Researcher: The target is a bacterial polymerase nucleotidyl transferase domain-containing protein.

Target sequence: MKTKKEYIELLRSYFLNNAKGYGVVRMALFGSVVRNEQTENSDVDVAYEGEANLLLRSRMKQELESLFGCKVDLVRLRKQLAGSDFGKNISKDLVYV

Starting minibinder sequence: MSEEEEKEMELVRKQLKENGMPDILIDKVLEIMDTGDEGPPNRAIIRKGLKYVEEALKRKAAQ

A model of the two together, with the target as the first chain:
């Protein structure tokens, strides 16, 4: 099972080598991985800022799952979420790459 | 919402329909993409929508 540091390094590489070229502005980890609470059955939670594009989102999820070797739950962030309960909770955990 | 985003959503609706996704689920997925509210209840809906997209892409890649 990969460590938090390993996931950060992998996501940074993925952003620089792949997602940035897709038009993704930023990527971050959040959830159990950043809290060091991940188990073998846990999804890795990844957030990104970019366009509303379901096909691209599905592609990135698959690419990240292949890279991480586990399931990935990919979430798109928008500025409108900043004041919501969800946005407040996720902001506490976000580790941007 | 921009005209470009509306065109993309309509293309997505067509693709989801062709892959057998129920209309009610399509409507919810597109609504969430429009609002951007991806809190926990809506994450599950998006996850379901992504499964249909993923399966469609796998079928096309196999052809």
């Amino acid at each position: 099972m990969k460590t938090k540091k390993e996931y950060i390094e992998l996501l940074r590489s993925y952003f620089l080598n792949n997602a940035k070229g897709y038009g993704v502005v930023r990527m971050a980890l959040f959830g159990s991985v950043v809290r060091n609470e991940q188990t073998e059955n846990s999804d890795v939670d990844v957030a990104y800022e970019g366009e509303a594009n379901l096909l691209l989102r599905s592609r990135m999820k698959q690419e990240l799952e292949s890279l991480f070797g586990c399931k990935v739950d990919l979430v798109r962030l928008r500025k409108q979420l900043a004041g919501s309960d969800f946005g407040k909770n996720i902001s506490k955990d976000l580790v941007y790459v | 919402m921009s005209e470009e985003e509306e065109k993309e959503m309509e293309l997505v609706r067509k693709q989801l329909k062709e892959n057998g996704m129920p209309d009610i689920l399509i409507d919810k997925v597109l609504e969430i993409m429009d609002t951007g509210d991806e809190g926990p209840p809506n994450r599950a809906i998006i996850r379901k929508g992504l499964k249909y997209v993923e399966e469609a892409l796998k079928r096309k890649a196999a052809q």

Modeller: All structures and changes in binding described here are computed predictions, not measurements.

Researcher: How does the first candidate, N19L/R47K, compare with the starting binder?

Modeller: Predicted binding is greatly improved, making this the running best. In helix 1, N19 has no stable partner, whereas leucine rests against target L55. In helix 3, K47 keeps arginine's salt bridge to target D73, though binder R43 loses its bridge to target D45. The added hydrophobic contact plausibly helps, but neither replacement is tested alone.

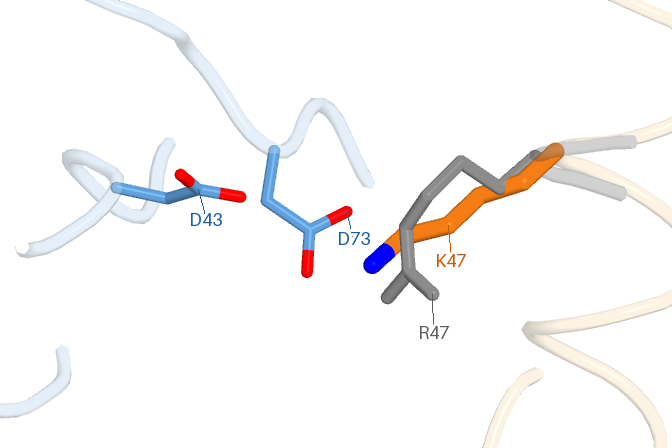
R47K is shown near target D43 and D73, with the old side chain gray, the new one orange and target residues blue. These views use one predicted model apiece and draw its polar contacts as dashes; the text goes by what most predictions agree on, which may be fewer bonds.

Researcher: What happens on adding E5K/G36Y?

Modeller: The calculation disfavors it. Reversing the charge at position 5 in helix 1 removes a salt bridge to target R78, and binder D34 loses its own bridge to that arginine. The loop tyrosine only grazes target R78 and L81, apparently offering little in return, so neither replacement stays.

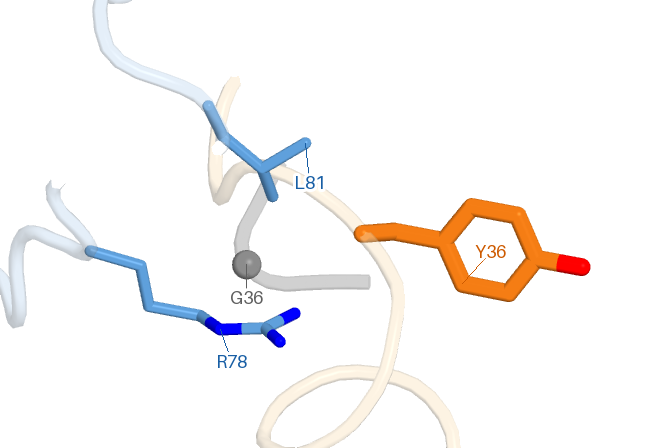
G36Y is shown beside target R78 and L81.

Researcher: And D34F/G39S?

Modeller: This pair is expected to help and becomes the running best. In helix 2, F34 gives up the salt bridge to target R78 but keeps the backbone hydrogen bond, and adds nonpolar contact with target A52. Loop residue S39, like glycine, only brushes target F86. Binder E5 trades its R78 bridge for a hydrogen bond to target Q80, while binder E8 and G36 gain hydrogen bonds to target A52 and R78, respectively. Either replacement could be responsible.

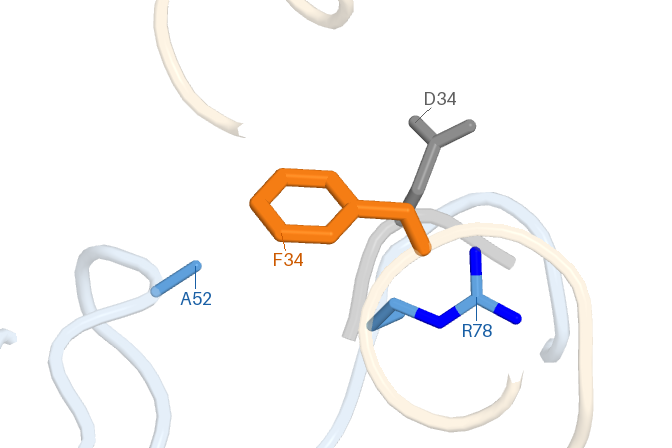
D34F appears with target A52 and R78.

Researcher: What about Q15F/G49Q?

Modeller: Predicted binding is sharply reduced, and the pair is dropped. Q15 in helix 1 and G49 in helix 3 lie just within reach of target L55 and L54, respectively. Larger side chains might crowd that patch, but the altered binder cannot be placed reliably, so its contacts offer no explanation.

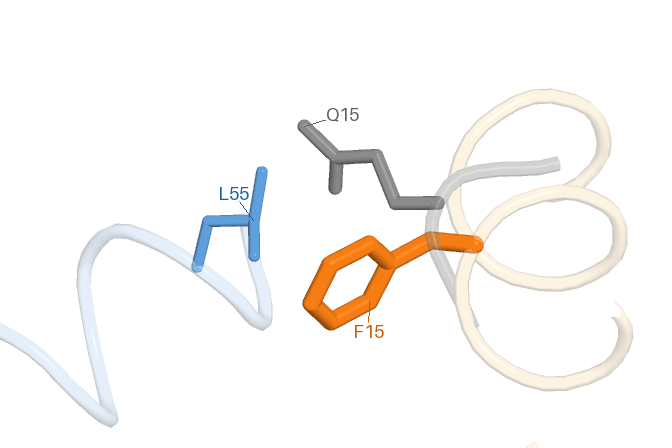
Q15F is shown with target L55, the old binder overlaid on the new pose.

Researcher: How does L16I/G49F fare?

Modeller: It is strongly disfavored by the calculation, leaving the running best in place. I16 in helix 1 retains leucine's contact with target L54, and F49 now presses against that residue too. However, binder K47 loses its bridge to target D73, and binder V53 leaves target L55. Bulk at position 49 may displace helix 3, which would also fit G49Q, though neither candidate isolates it.

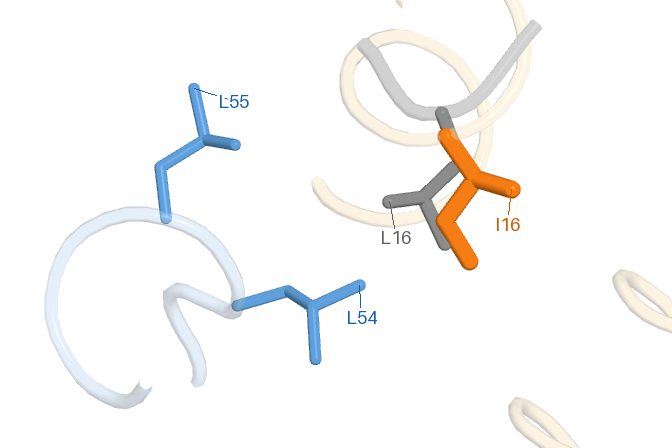
L16I is drawn beside target L54 and L55.

Researcher: What does E8S/E38D do?

Modeller: It is expected to hurt and is set aside. Serine in helix 1 loses the hydrogen bond from E8 to the backbone of target A52, perhaps because it is too short. In the loop, D38 preserves the salt bridge to target R57 and contact with V75 and F86, adding a hydrogen bond to the backbone of target R76. That gain apparently does not compensate.

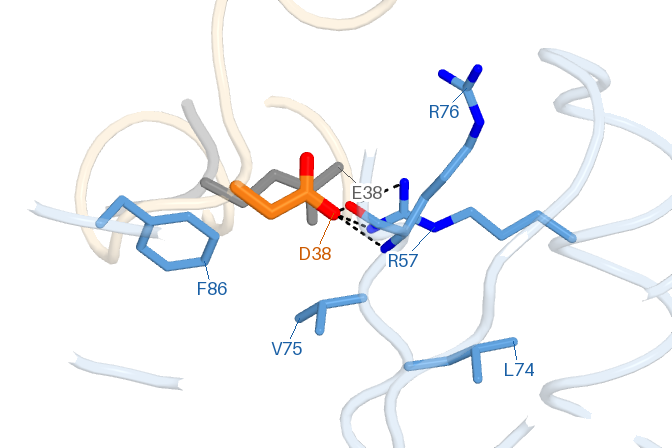
E38D is shown among target R57, L74, V75, R76 and F86.

Researcher: And L19F/T35E?

Modeller: Predicted binding falls steeply, so L19 and T35 stay. Phenylalanine meets target L55 as leucine does, and position 35 in helix 2 remains at the fringe of target R78. Binder L57 gains contact with target L55, while binder V53 loses target S58. These modest changes do not explain so large a drop.

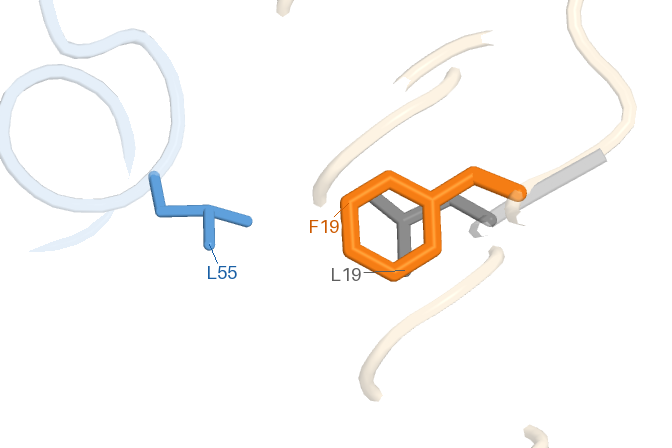
L19F appears next to target L55.

Researcher: What is the outcome for R43M/K47R?

Modeller: The calculation favors it, and it becomes the running best. In helix 3, M43 gives up arginine's salt bridge to target D73 but stays against target V75, a suitable partner for a nonpolar chain. The restored R47 bridges to target D73, where lysine in the preceding best reaches both D43 and D73. Binder E38 shifts from target V75 and F86 to R76, hydrogen bonding to its backbone. The contributions cannot be separated.

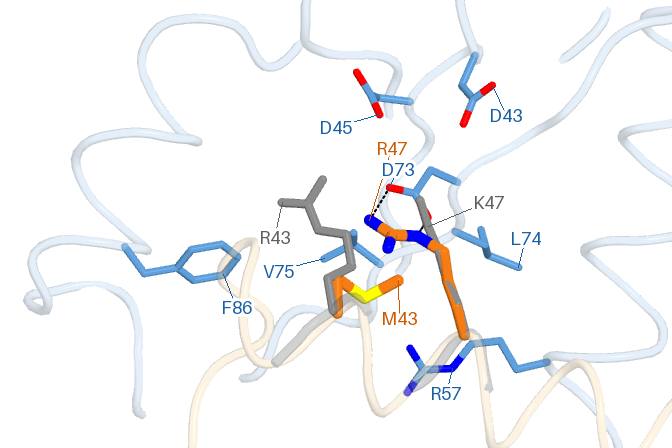
R43M/K47R is shown with target residues including D43, D45, D73 and V75.

Researcher: How about L19V/L50A?

Modeller: That pair is expected to hurt badly and is discarded. L19 normally covers target L55, while L50 in helix 3 nestles against target L54, R57 and S58. Shortening both probably strips away hydrophobic contact, although the new arrangement is too uncertain to confirm this.

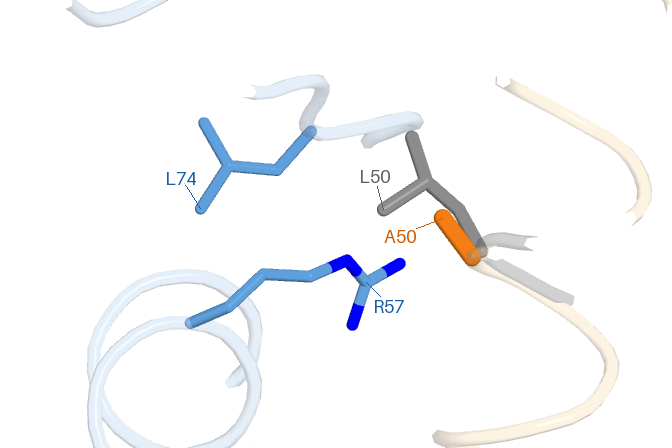
L50A is shown with target R57 and L74, the old binder overlaid on the new pose.

Researcher: And E38M/L50I?

Modeller: Predicted binding is greatly reduced, so the running best stands. Methionine cannot reproduce the salt bridge from E38 to target R57, and isoleucine branches nearer the backbone than leucine, possibly fitting less well against target L54. Both are inferences, since no dependable bound structure emerges.

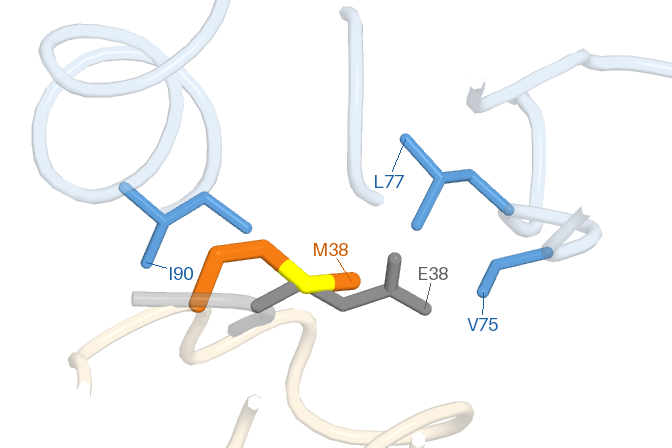
E38M appears with target V75, L77 and I90, the old binder superimposed on the new pose.

Researcher: What comes of V12A/E38A?

Modeller: The calculation strongly disfavors it, and it is not kept. V12 in helix 1 only skims target A52, whereas E38 engages target R57 and R76. Losing that carboxylate is a plausible cause, but V12 could also support the binder's fold, and the new placement is unresolved.

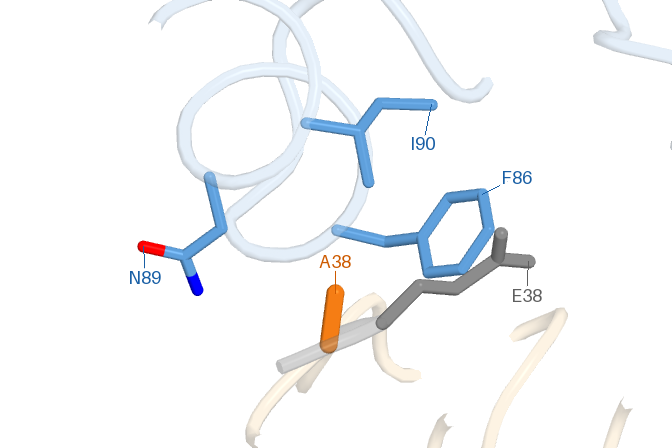
E38A is drawn with target F86, N89 and I90, the old binder overlaid on the new pose.

Researcher: How does L50E/E54Y compare?

Modeller: Predicted binding is reduced, and neither is adopted. E50 forms salt bridges to target R57 and K61 but abandons target L54. Further along helix 3, Y54 keeps glutamate's contact with target Q62, and both new residues make backbone hydrogen bonds to target S58. The polar gains may not repay the loss of leucine's hydrophobic fit.

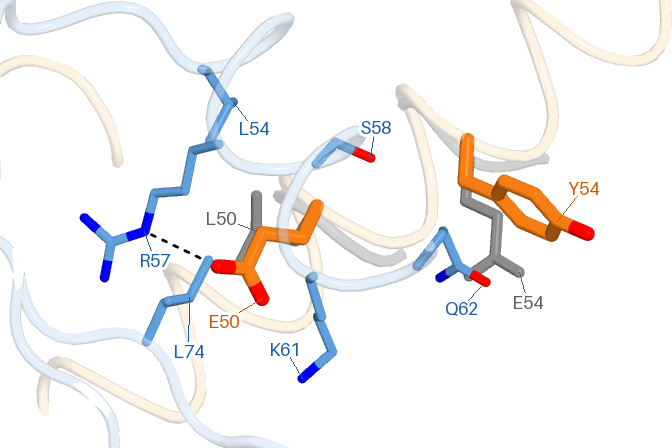
L50E/E54Y is shown with target residues including L54, R57, S58, K61 and Q62.

Researcher: What about I46V/E54K?

Modeller: It is expected to hurt considerably and is dropped. I46 in helix 3 has only glancing contact with target R57, and E54 lies against target Q62. Lysine might be repelled by the target's nearby basic residues, or valine might loosen the binder's core, but the complex is too uncertain to tell.

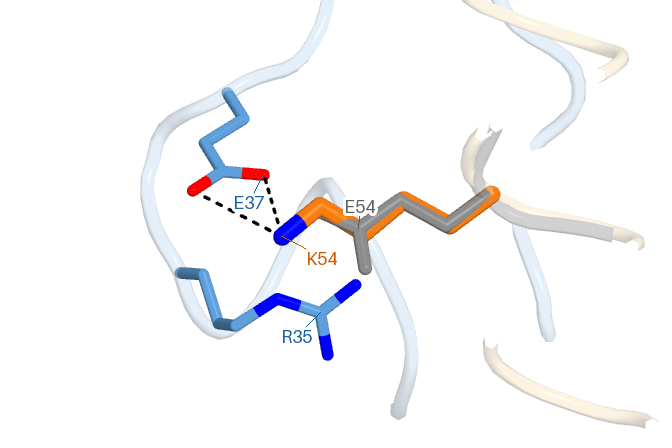
E54K appears with target R35 and E37, the old binder superimposed on the new pose.

Researcher: And R47A/E54N?

Modeller: This candidate is disfavored by the calculation, so the running best holds. Alanine removes the salt bridge to target D73, while N54 hydrogen bonds to target Q62 instead of simply resting against it. That neutral bond may be too little to offset the lost charge pair.

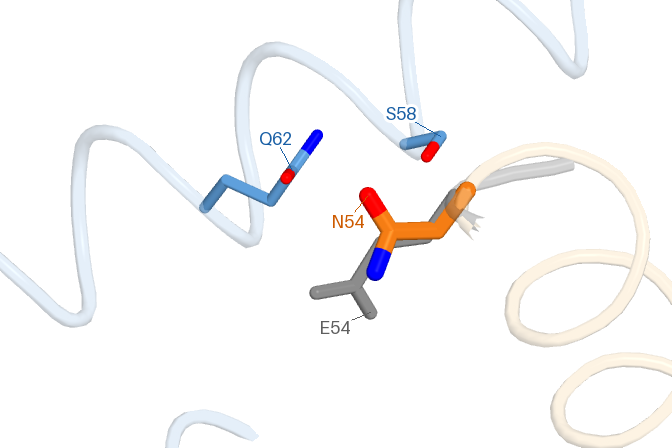
E54N is drawn beside target S58 and Q62.

Researcher: What does M33E/E38D do?

Modeller: It reduces predicted binding and is left out. In helix 2, M33 touches target A52 and L54. Glutamate loses L54 while gaining a salt bridge to target R57 and a hydrogen bond to the backbone of target N53. D38 keeps its links to target R57 and R76, but binder L19 leaves target L55. Exchanging hydrophobic cover for polar contacts may again be costly, though E38D could contribute.

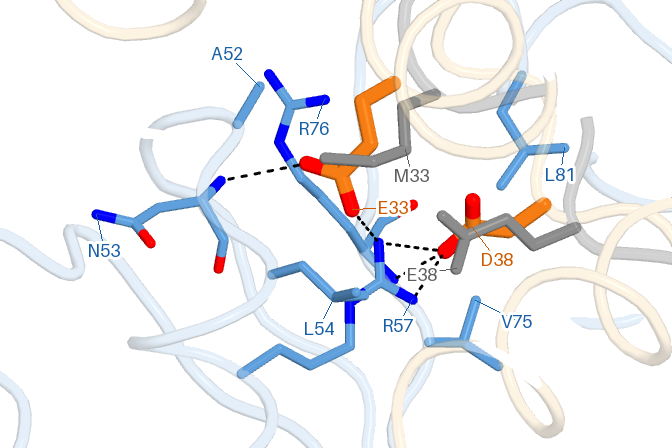
M33E/E38D is shown with target residues including A52, N53, L54, R57 and R76.

Researcher: How does L16K/S39I fare?

Modeller: Predicted binding is much reduced. K16 leaves target L54 and sits near the like charge of target R57, while loop position 39 moves from target F86 to L81 and L94. The whole binder shifts, and L19 loses target L55. Placing a charge at a hydrophobic contact may drive this, though the isoleucine could share responsibility.

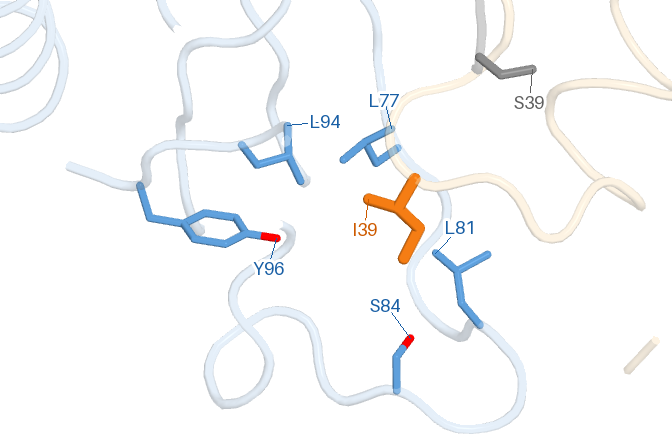
S39I appears with target residues including L81 and L94, the old binder overlaid on the new pose.

Researcher: Which design is best overall?

Modeller: The R43M/K47R candidate, whose predicted binding is greatly improved over the start. It carries N19L/D34F/G39S/R43M, with position 47 back at arginine.

Final sequence: MSEEEEKEMELVRKQLKELGMPDILIDKVLEIMFTGDESPPNMAIIRKGLKYVEEALKRKAAQ

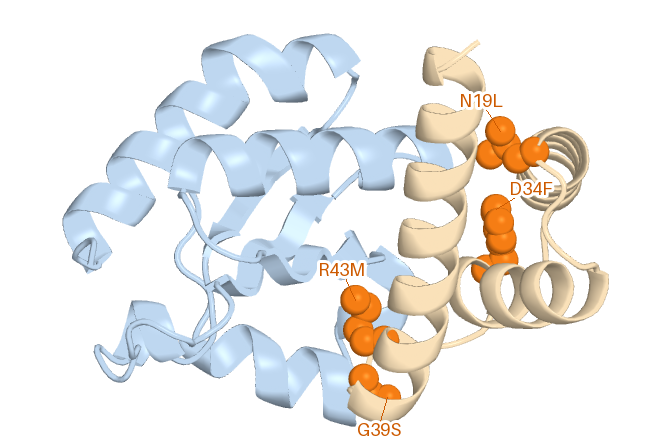
The whole final complex shows the target in pale blue, the binder in pale orange and side chains differing from the start as orange spheres.

Researcher: What does this target want from a binder?

Modeller: The predictions favor hydrophobic cover over target L54 and L55, supplied by binder L16, L19, V29, M33, L50 and V53. Alongside, they favor a design with nonpolar F34 against target A52 and M43 against target V75.

Around that patch, they favor complementary polar groups: glutamate at binder position 38 for target R57 and the R76 backbone, and a basic side chain at 47 for target D73. Binder E5 and E8 hydrogen bond to target Q80 and A52, respectively, binder E54 meets target Q62, and the binder's loop lies against target F86.

The calculation disfavors candidates that put charge at binder positions 16, 33 or 50, enlarge G49, reshape L19 or L50, replace E54, or remove the charge at 38 or 47. Because replacements always come in pairs, these preferences for single positions remain inferences.